A binder for this site must cover hydrophobic side chains while also accommodating positively charged arginines and exposed backbone groups, which are costly to take out of water without a polar partner. The site belongs to a gamma-butyrobetaine hydroxylase-like N-terminal domain-containing protein from Pseudomonadota. All structures and outcomes here are computed, not measured, and real binding may differ.

Target sequence: MTQPPLRLRNSARDGWLMLEWADGAVSRIDHARLRAACPCAQCRAQRLRGRIVAAEQGVRLRDIRLQGYGVQLLFDDGHERGIYPWSYLRDEL

Starting minibinder, 85 residues: SPAEELANALFDEVKAKKNYVFNITMAHPKLSLDEKDAVVDEIEDLFMGFVDVLRDNPEDMDKMRAAAEEVLAKFQEIADKVKAA

The two are predicted to dock like this:
């Protein structure tokens, strides 16, 4: 199981989320990329059907809800169902 | 803490079962797109309800276990219906 990051920093102005991992690695992921890669079942189904999920570059996180297993990301477009495991953020994005 | 470790383990177990139901649903040869979407919506709603229990009860291990047992049973019922379709 991937450990939680040591730090999580969010920039609403610049539209990115930054995660600092225990081994010193750093992930910097645009909010638009997070939105397009939402792992909820509805978004996964759309991607499997070959539909291009394009997020607007101006989309922003409205809220971030941390847990031991990962983080729920709530977007200002009303999309709230994405639970992002730490391994997904580190290894897939 | 033991409660945090339990929550993480139950999250993984419940997510794995949801993924199983998702996979057999999406691969089903006879279900319509609308029927597949209905299953996808249902399993996601159930999953979110379970995650809410973990978030809202971070030290109540009995409640975490009960919520996981309930959602896993619902996922199995849905899986059985999908297989029979």
């Amino acid at each position: 199981m991937t450990q939680p990051p040591l730090r999580l920093r969010n920039s609403a102005r610049d539209g990115w989320l930054m995660l600092e991992w225990a081994d010193g690695a750093v992930s910097r992921i645009d909010h638009a990329r997070l939105r397009a890669a939402c792992p909820c079942a509805q978004c996964r189904a759309q991607r499997l059907r070959g539909r291009i999920v394009a997020a607007e570059q101006g989309v922003r996180l409205r809220d971030i809800r941390l847990q031991g297993y990962g983080v729920q990301l709530l977007f200002d477009d009303g999309h709230e169902r994405g639970i992002y495991p730490w391994s997904y953020l580190r290894d897939e994005l | 803490s033991p409660a945090e470790e339990l929550a993480n383990a139950l999250f993984d177990e419940v997510k794995a079962k949801k993924n199983y139901v998702f996979n057999i649903t999406m691969a089903h040869p006879k279900l319509s797109l609308d029927e597949k979407d209905a299953v996808v919506d249902e399993i996601e709603d159930l999953f979110m309800g379970f995650v809410d229990v973990l978030r809202d009860n971070p030290e109540d291990m009995d409640k975490m276990r009960a919520a996981a047992e309930e959602v896993l049973a619902k996922f199995q019922e849905i899986a059985d219906k999908v297989k029979a379709a």

The binder meets the site with helices 1 and 2. Each step makes one substitution in the best design so far and is judged against that design.

## Step 1: F11W

Does F11W, in helix 1, strengthen binding?

Result: No, predicted binding gets weaker, so F11 stays. Phenylalanine rests against target Y69 and I83, while tryptophan keeps only Y69. Binder V51 gains contact with I83, but binder N8 loses its hydrogen bond to the Y69 backbone and binder M48 leaves target R81. The larger ring probably disturbs the surrounding fit.

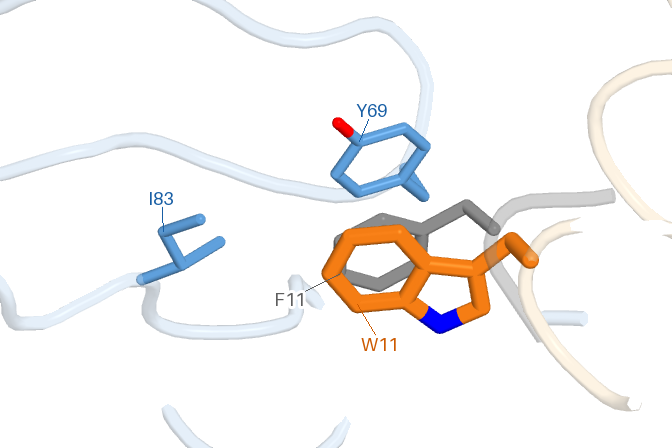
F11W beside target Y69 and I83, with the old side chain gray, the new one orange and target residues blue. Dashes in these pictures mark polar contacts in a single prediction; only those that persist from model to model count as bonds in the text.

## Step 2: D37W

After D37W, in helix 2, does binding go down?

Result: Yes, predicted binding falls sharply, and D37 stays. The aspartate forms a salt bridge with target R49, whereas the tryptophan variant cannot be placed reliably on the target. Lost charge pairing and added bulk are both plausible causes.

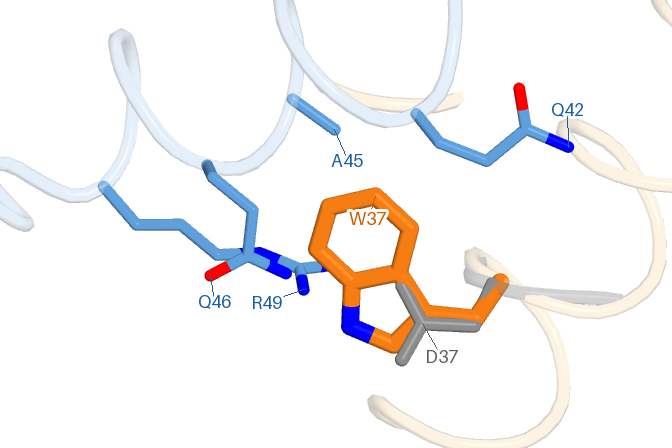
D37W overlaid on the earlier design's pose, with target Q42, A45, Q46 and R49.

## Step 3: N23D

Would N23D, in helix 1, hurt binding?

Result: No, it is predicted to help, and D23 is carried forward. Asparagine only grazes target R44, while aspartate forms a salt bridge with it. The likely benefit is a complementary charge with almost no change in size.

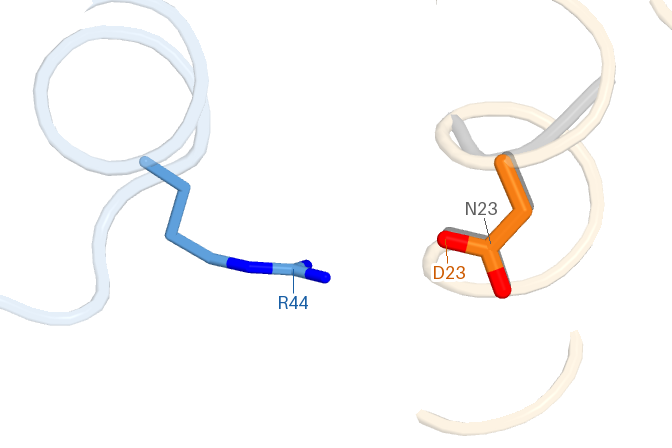
N23D beside target R44.

## Step 4: K15L

In which direction does K15L, in helix 1, shift affinity?

Result: Upward; predicted affinity rises, and L15 is carried forward. Lysine lies against target P85, which leucine scarcely reaches, so the contacts do not explain the gain. Removing a positive charge near an arginine-rich site may contribute.

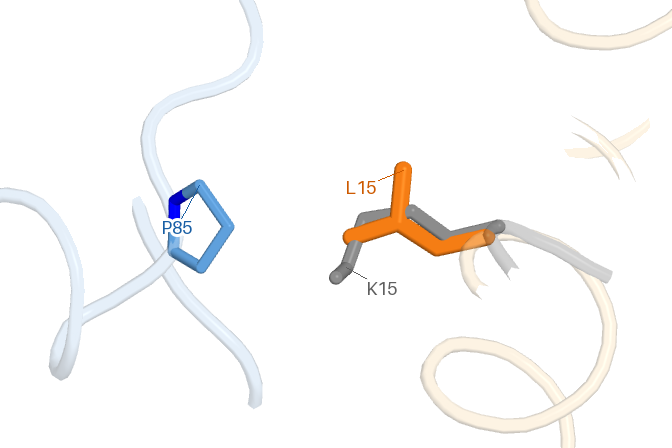
K15L beside target P85.

## Step 5: D12I

True or false: D12I, in helix 1, favors binding.

Result: False; predicted binding is essentially unaffected, and D12 stays. Both side chains touch target M1, while binder E44 loses contact with target R81 in the variant. The end of the target chain seems indifferent to a charged or hydrophobic neighbor.

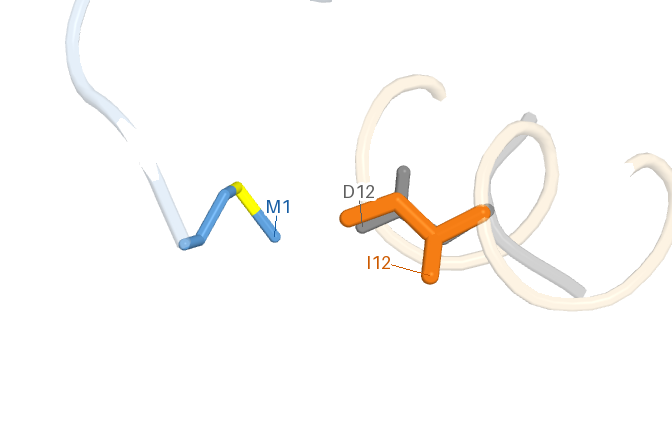
D12I beside target M1.

## Step 6: M48D

Should M48D, in helix 2, be avoided?

Result: Yes, predicted binding drops, so M48 stays. Methionine lies across target R81 and I83. Aspartate forms a salt bridge with R81 but gives up I83, as does binder F47, although binder V51 now reaches it. The charge pair apparently cannot replace that hydrophobic packing.

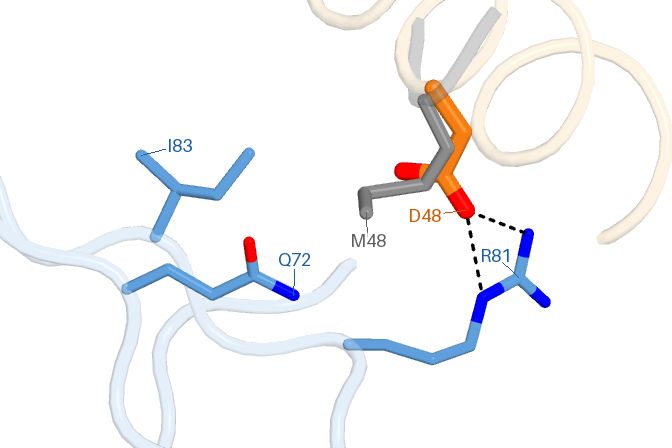
M48D with target Q72, R81 and I83.

## Step 7: L33E

Does L33E, in helix 2, strengthen binding?

Result: No, predicted binding stays about the same, and L33 remains. Glutamate turns a marginal contact with target R49 into a salt bridge. It may add little because binder D37 already pairs with that arginine.

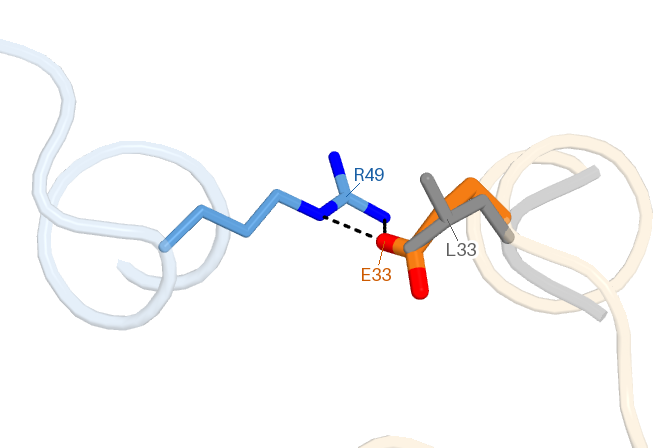
L33E beside target R49.

## Step 8: E44Q

After E44Q, in helix 2, does binding go down?

Result: No, predicted binding goes up, and Q44 is carried forward. Both side chains nestle among target C40, A41, Q42 and R81 and hydrogen-bond to the A41 backbone. Glutamine also bonds to the R81 backbone, and binder R55 regains a contact with target Q67. Unlike a carboxylate, the amide can donate a hydrogen bond as well as accept one, which probably explains the gain.

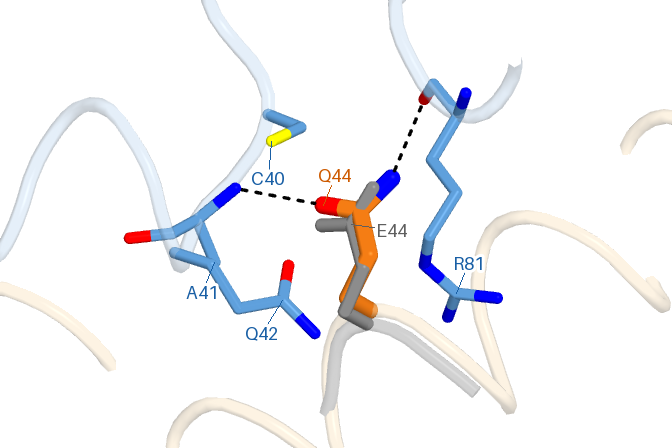
E44Q among target C40, A41, Q42 and R81.

## Step 9: D45W

Would D45W, in helix 2, hurt binding?

Result: No, little effect is predicted, and D45 stays. This aspartate pairs with target R81 in the starting design but by now has no consistent partner. Tryptophan leans against R81, apparently without adding useful grip.

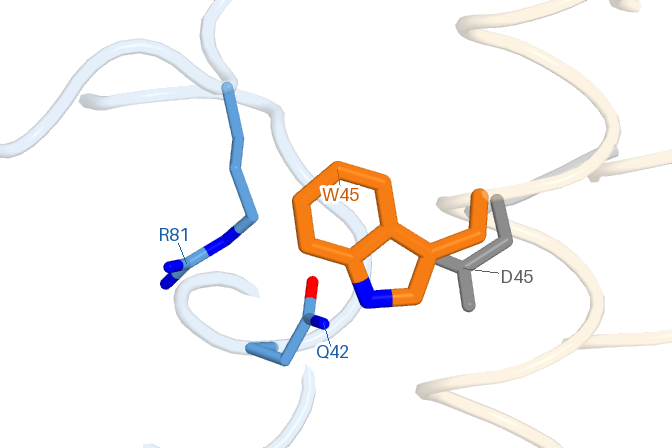
D45W with target Q42 and R81.

## Step 10: M26W

In which direction does M26W, in helix 1, shift affinity?

Result: Neither; predicted affinity is about unchanged, and M26 stays. Both residues cover target A45, L48 and R49, so the larger ring finds no new partner. Binder N19 also loses its hydrogen bond to target R44, with no evident net cost.

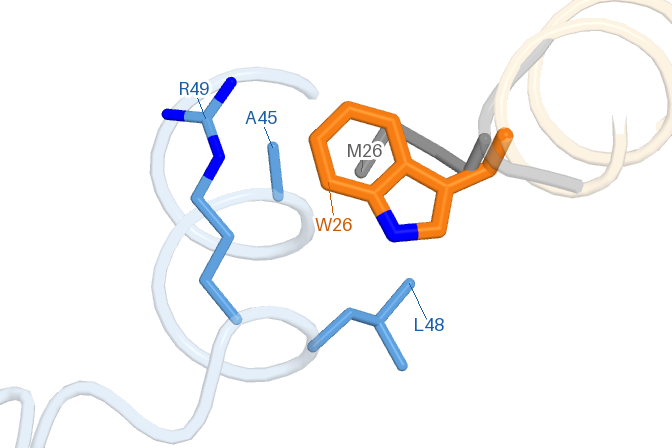
M26W against target A45, L48 and R49.

## Step 11: K18Y

True or false: K18Y, in helix 1, favors binding.

Result: False; predicted binding holds level, and K18 stays. Lysine skims target P39 and A41, whereas tyrosine sits against A41 and hydrogen-bonds to its backbone. Binder L33 gains contact with target R49, but binder N8 loses its packing against target Y69. These changes may offset each other.

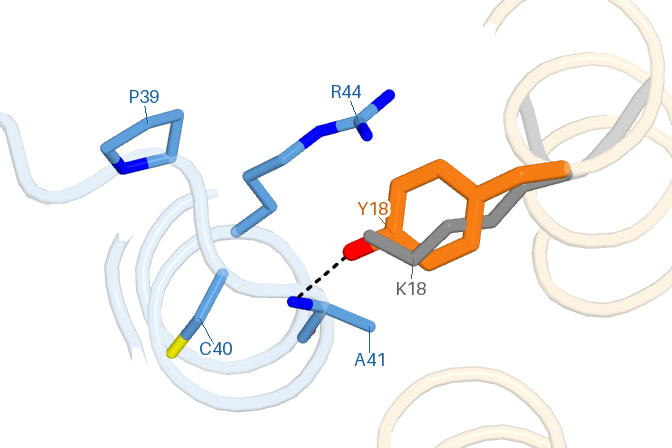
K18Y with target P39, C40, A41 and R44.

## Step 12: L54R

Should L54R, in helix 2, be avoided?

Result: Yes, predicted binding drops, so L54 stays. Either residue contacts target Y69, but with arginine the neighboring binder R55 loses target Q67. R55 already lies near target R65, so further positive charge may be unwelcome, and leucine may suit the tyrosine ring better.

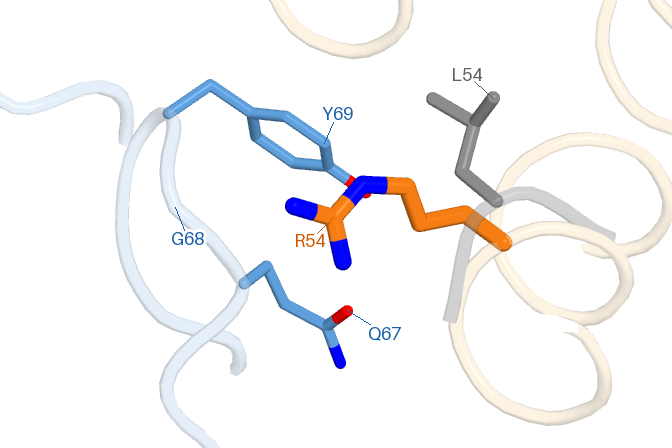
L54R with target Q67, G68 and Y69.

## Step 13: L33F

Does L33F, in helix 2, strengthen binding?

Result: No, predicted binding is much the same, and L33 stays. Phenylalanine settles against target R49, which leucine only brushes. Since neither this ring nor the earlier glutamate helps, the position appears peripheral.

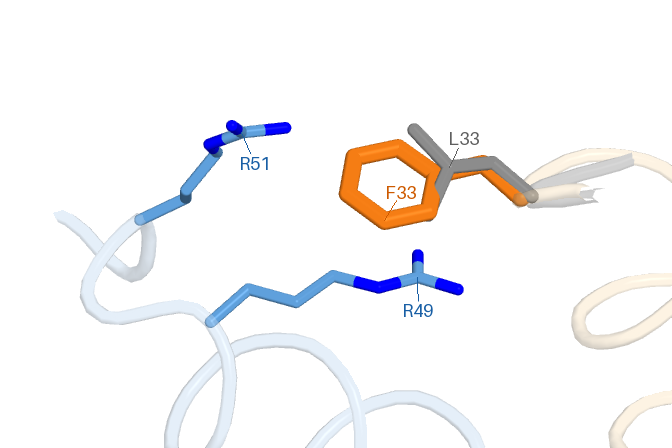
L33F with target R49 and R51.

## Step 14: D45G

After D45G, in helix 2, does binding go down?

Result: No, predicted binding stays level, and D45 remains. Neither residue keeps a lasting contact with the target, though binder L33 gains one with target R49. With both tryptophan and glycine tolerated, this side chain seems to matter little for binding.

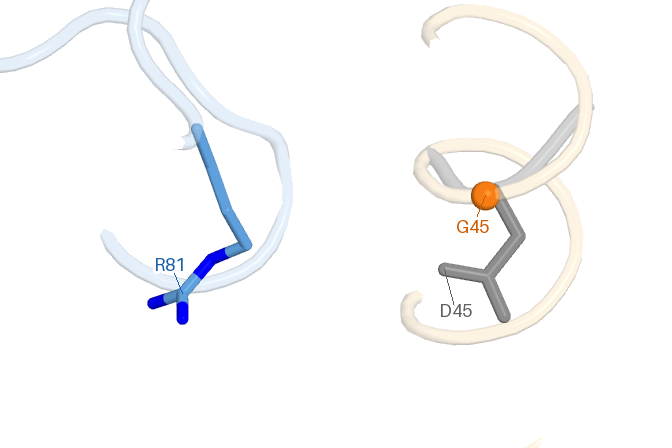
D45G near target R81.

## Step 15: A7M

Would A7M, in helix 1, hurt binding?

Result: No, no real effect is predicted, and A7 stays. Methionine extends onto target Y69, which alanine hardly reaches. Binder L33 also gains target R49, while binder R55 loses target Q67, so the extra packing may be only a trade.

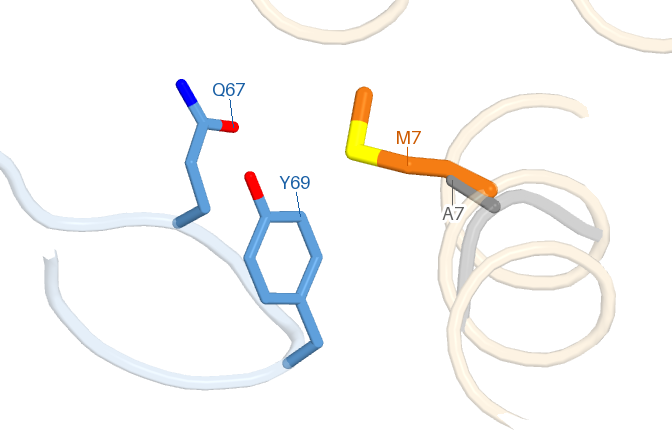
A7M with target Q67 and Y69.

## Step 16: Q44K

In which direction does Q44K, in helix 2, shift affinity?

Result: Downward; predicted affinity drops steeply, and Q44 stays. Glutamine links the backbones of target A41 and R81, while the lysine variant yields no dependable bound arrangement. Lysine cannot accept a hydrogen bond as glutamate and glutamine can, and it would bring positive charge near R81. Either could account for the loss.

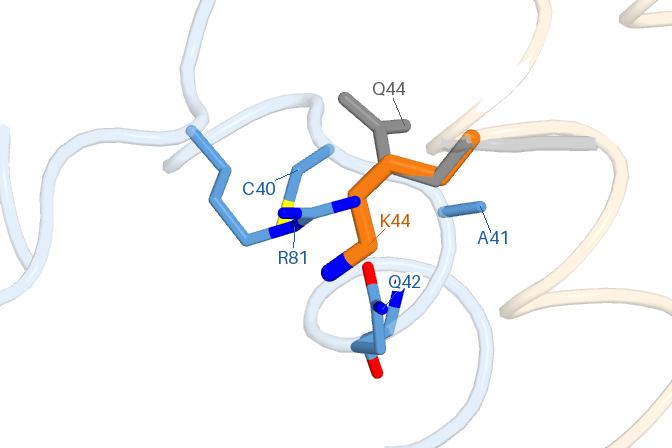
Q44K overlaid on the earlier design's pose, with target C40, A41, Q42 and R81.

## Step 17: E77K

True or false: E77K, in helix 3, favors binding.

Result: False; predicted binding is about the same, and E77 stays. Neither residue engages the target consistently, so the charge reversal is probably too distant to matter.

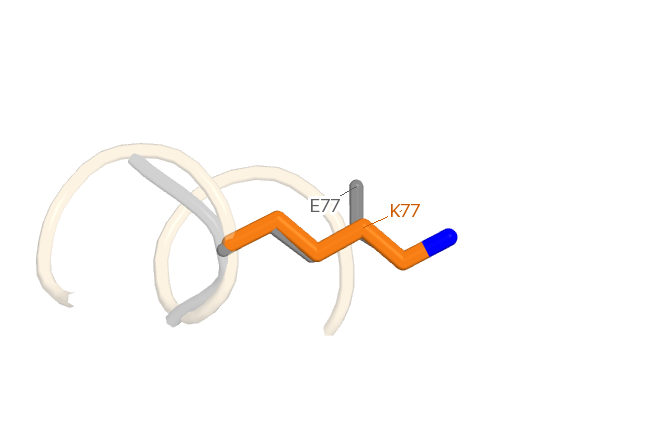
E77K, with no target residue close enough to draw.

## Step 18: K18L

Should K18L, in helix 1, be avoided?

Result: Not necessarily; it is predicted to be neutral, and K18 stays. Leucine swaps faint contacts with target P39 and A41 for a faint one with target R44. Binder D23 loses its salt bridge to R44, while binder L33 gains target R49. The contacts do not show why losing that bridge costs so little.

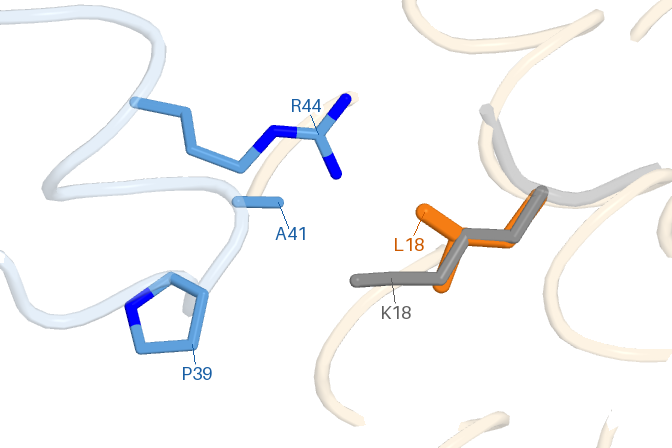
K18L with target P39, A41 and R44.

## Step 19: N19W

Does N19W, in helix 1, strengthen binding?

Result: No, predicted binding stays about the same, and N19 remains. Tryptophan replaces a hydrogen bond to target R44 with packing against target A41 and R44. Binder D23 again loses its salt bridge, and binder L33 gains target R49. The new packing may compensate for the lost polar contacts.

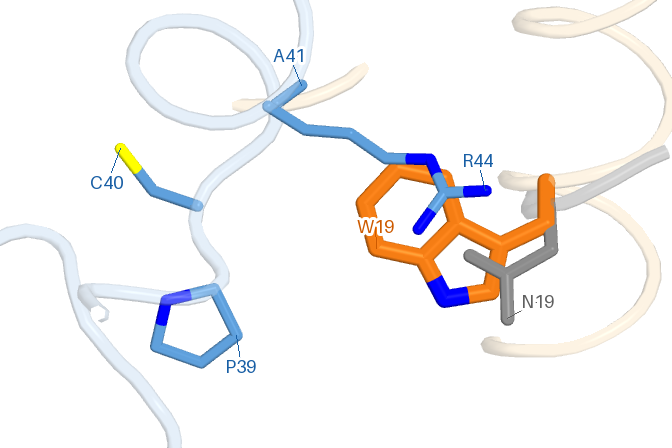
N19W with target P39, C40, A41 and R44.

## What this target wants

The best design overall carries N23D, K15L and E44Q. It is predicted to bind far better than the starting design, and its interface is modelled with confidence.

Final sequence: SPAEELANALFDEVLAKKNYVFDITMAHPKLSLDEKDAVVDEIQDLFMGFVDVLRDNPEDMDKMRAAAEEVLAKFQEIADKVKAA

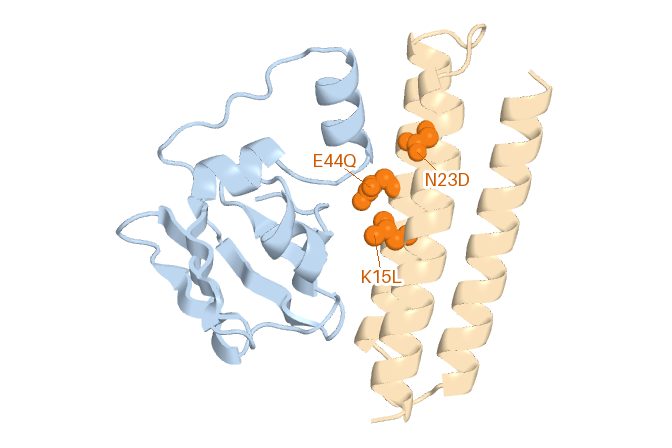
The final complex, with the target pale blue, the binder pale orange and the side chains from N23D, K15L and E44Q as orange spheres.

The predictions favor glutamine at binder position 44, where an amide can bond to the backbones of target A41 and R81. They also favor aspartates at binder positions 37 and 23, opposite target R49 and R44 respectively, although some variants lose the latter bridge without a net penalty. Leucine is preferred to lysine at position 15, for reasons the contacts leave open.

Hydrophobic packing carries much of the remaining modelled interface. Binder F11, F47, M48, V51 and L54 cover the patch around target Y69 and I83, while binder F22 and M26 lie along the target helix bearing A45 and L48. Of these, only positions 11, 26, 48 and 54 are varied here, and no replacement improves on the original.

The predictions disfavor tryptophan at binder positions 11 and 37, aspartate at 48, arginine at 54 and lysine at 44, with the largest losses at 37 and 44. Added contacts at positions 7, 18, 19, 33 and 45 bring no clear predicted gain, so each new contact is best weighed against the packing and hydrogen bonds it may displace.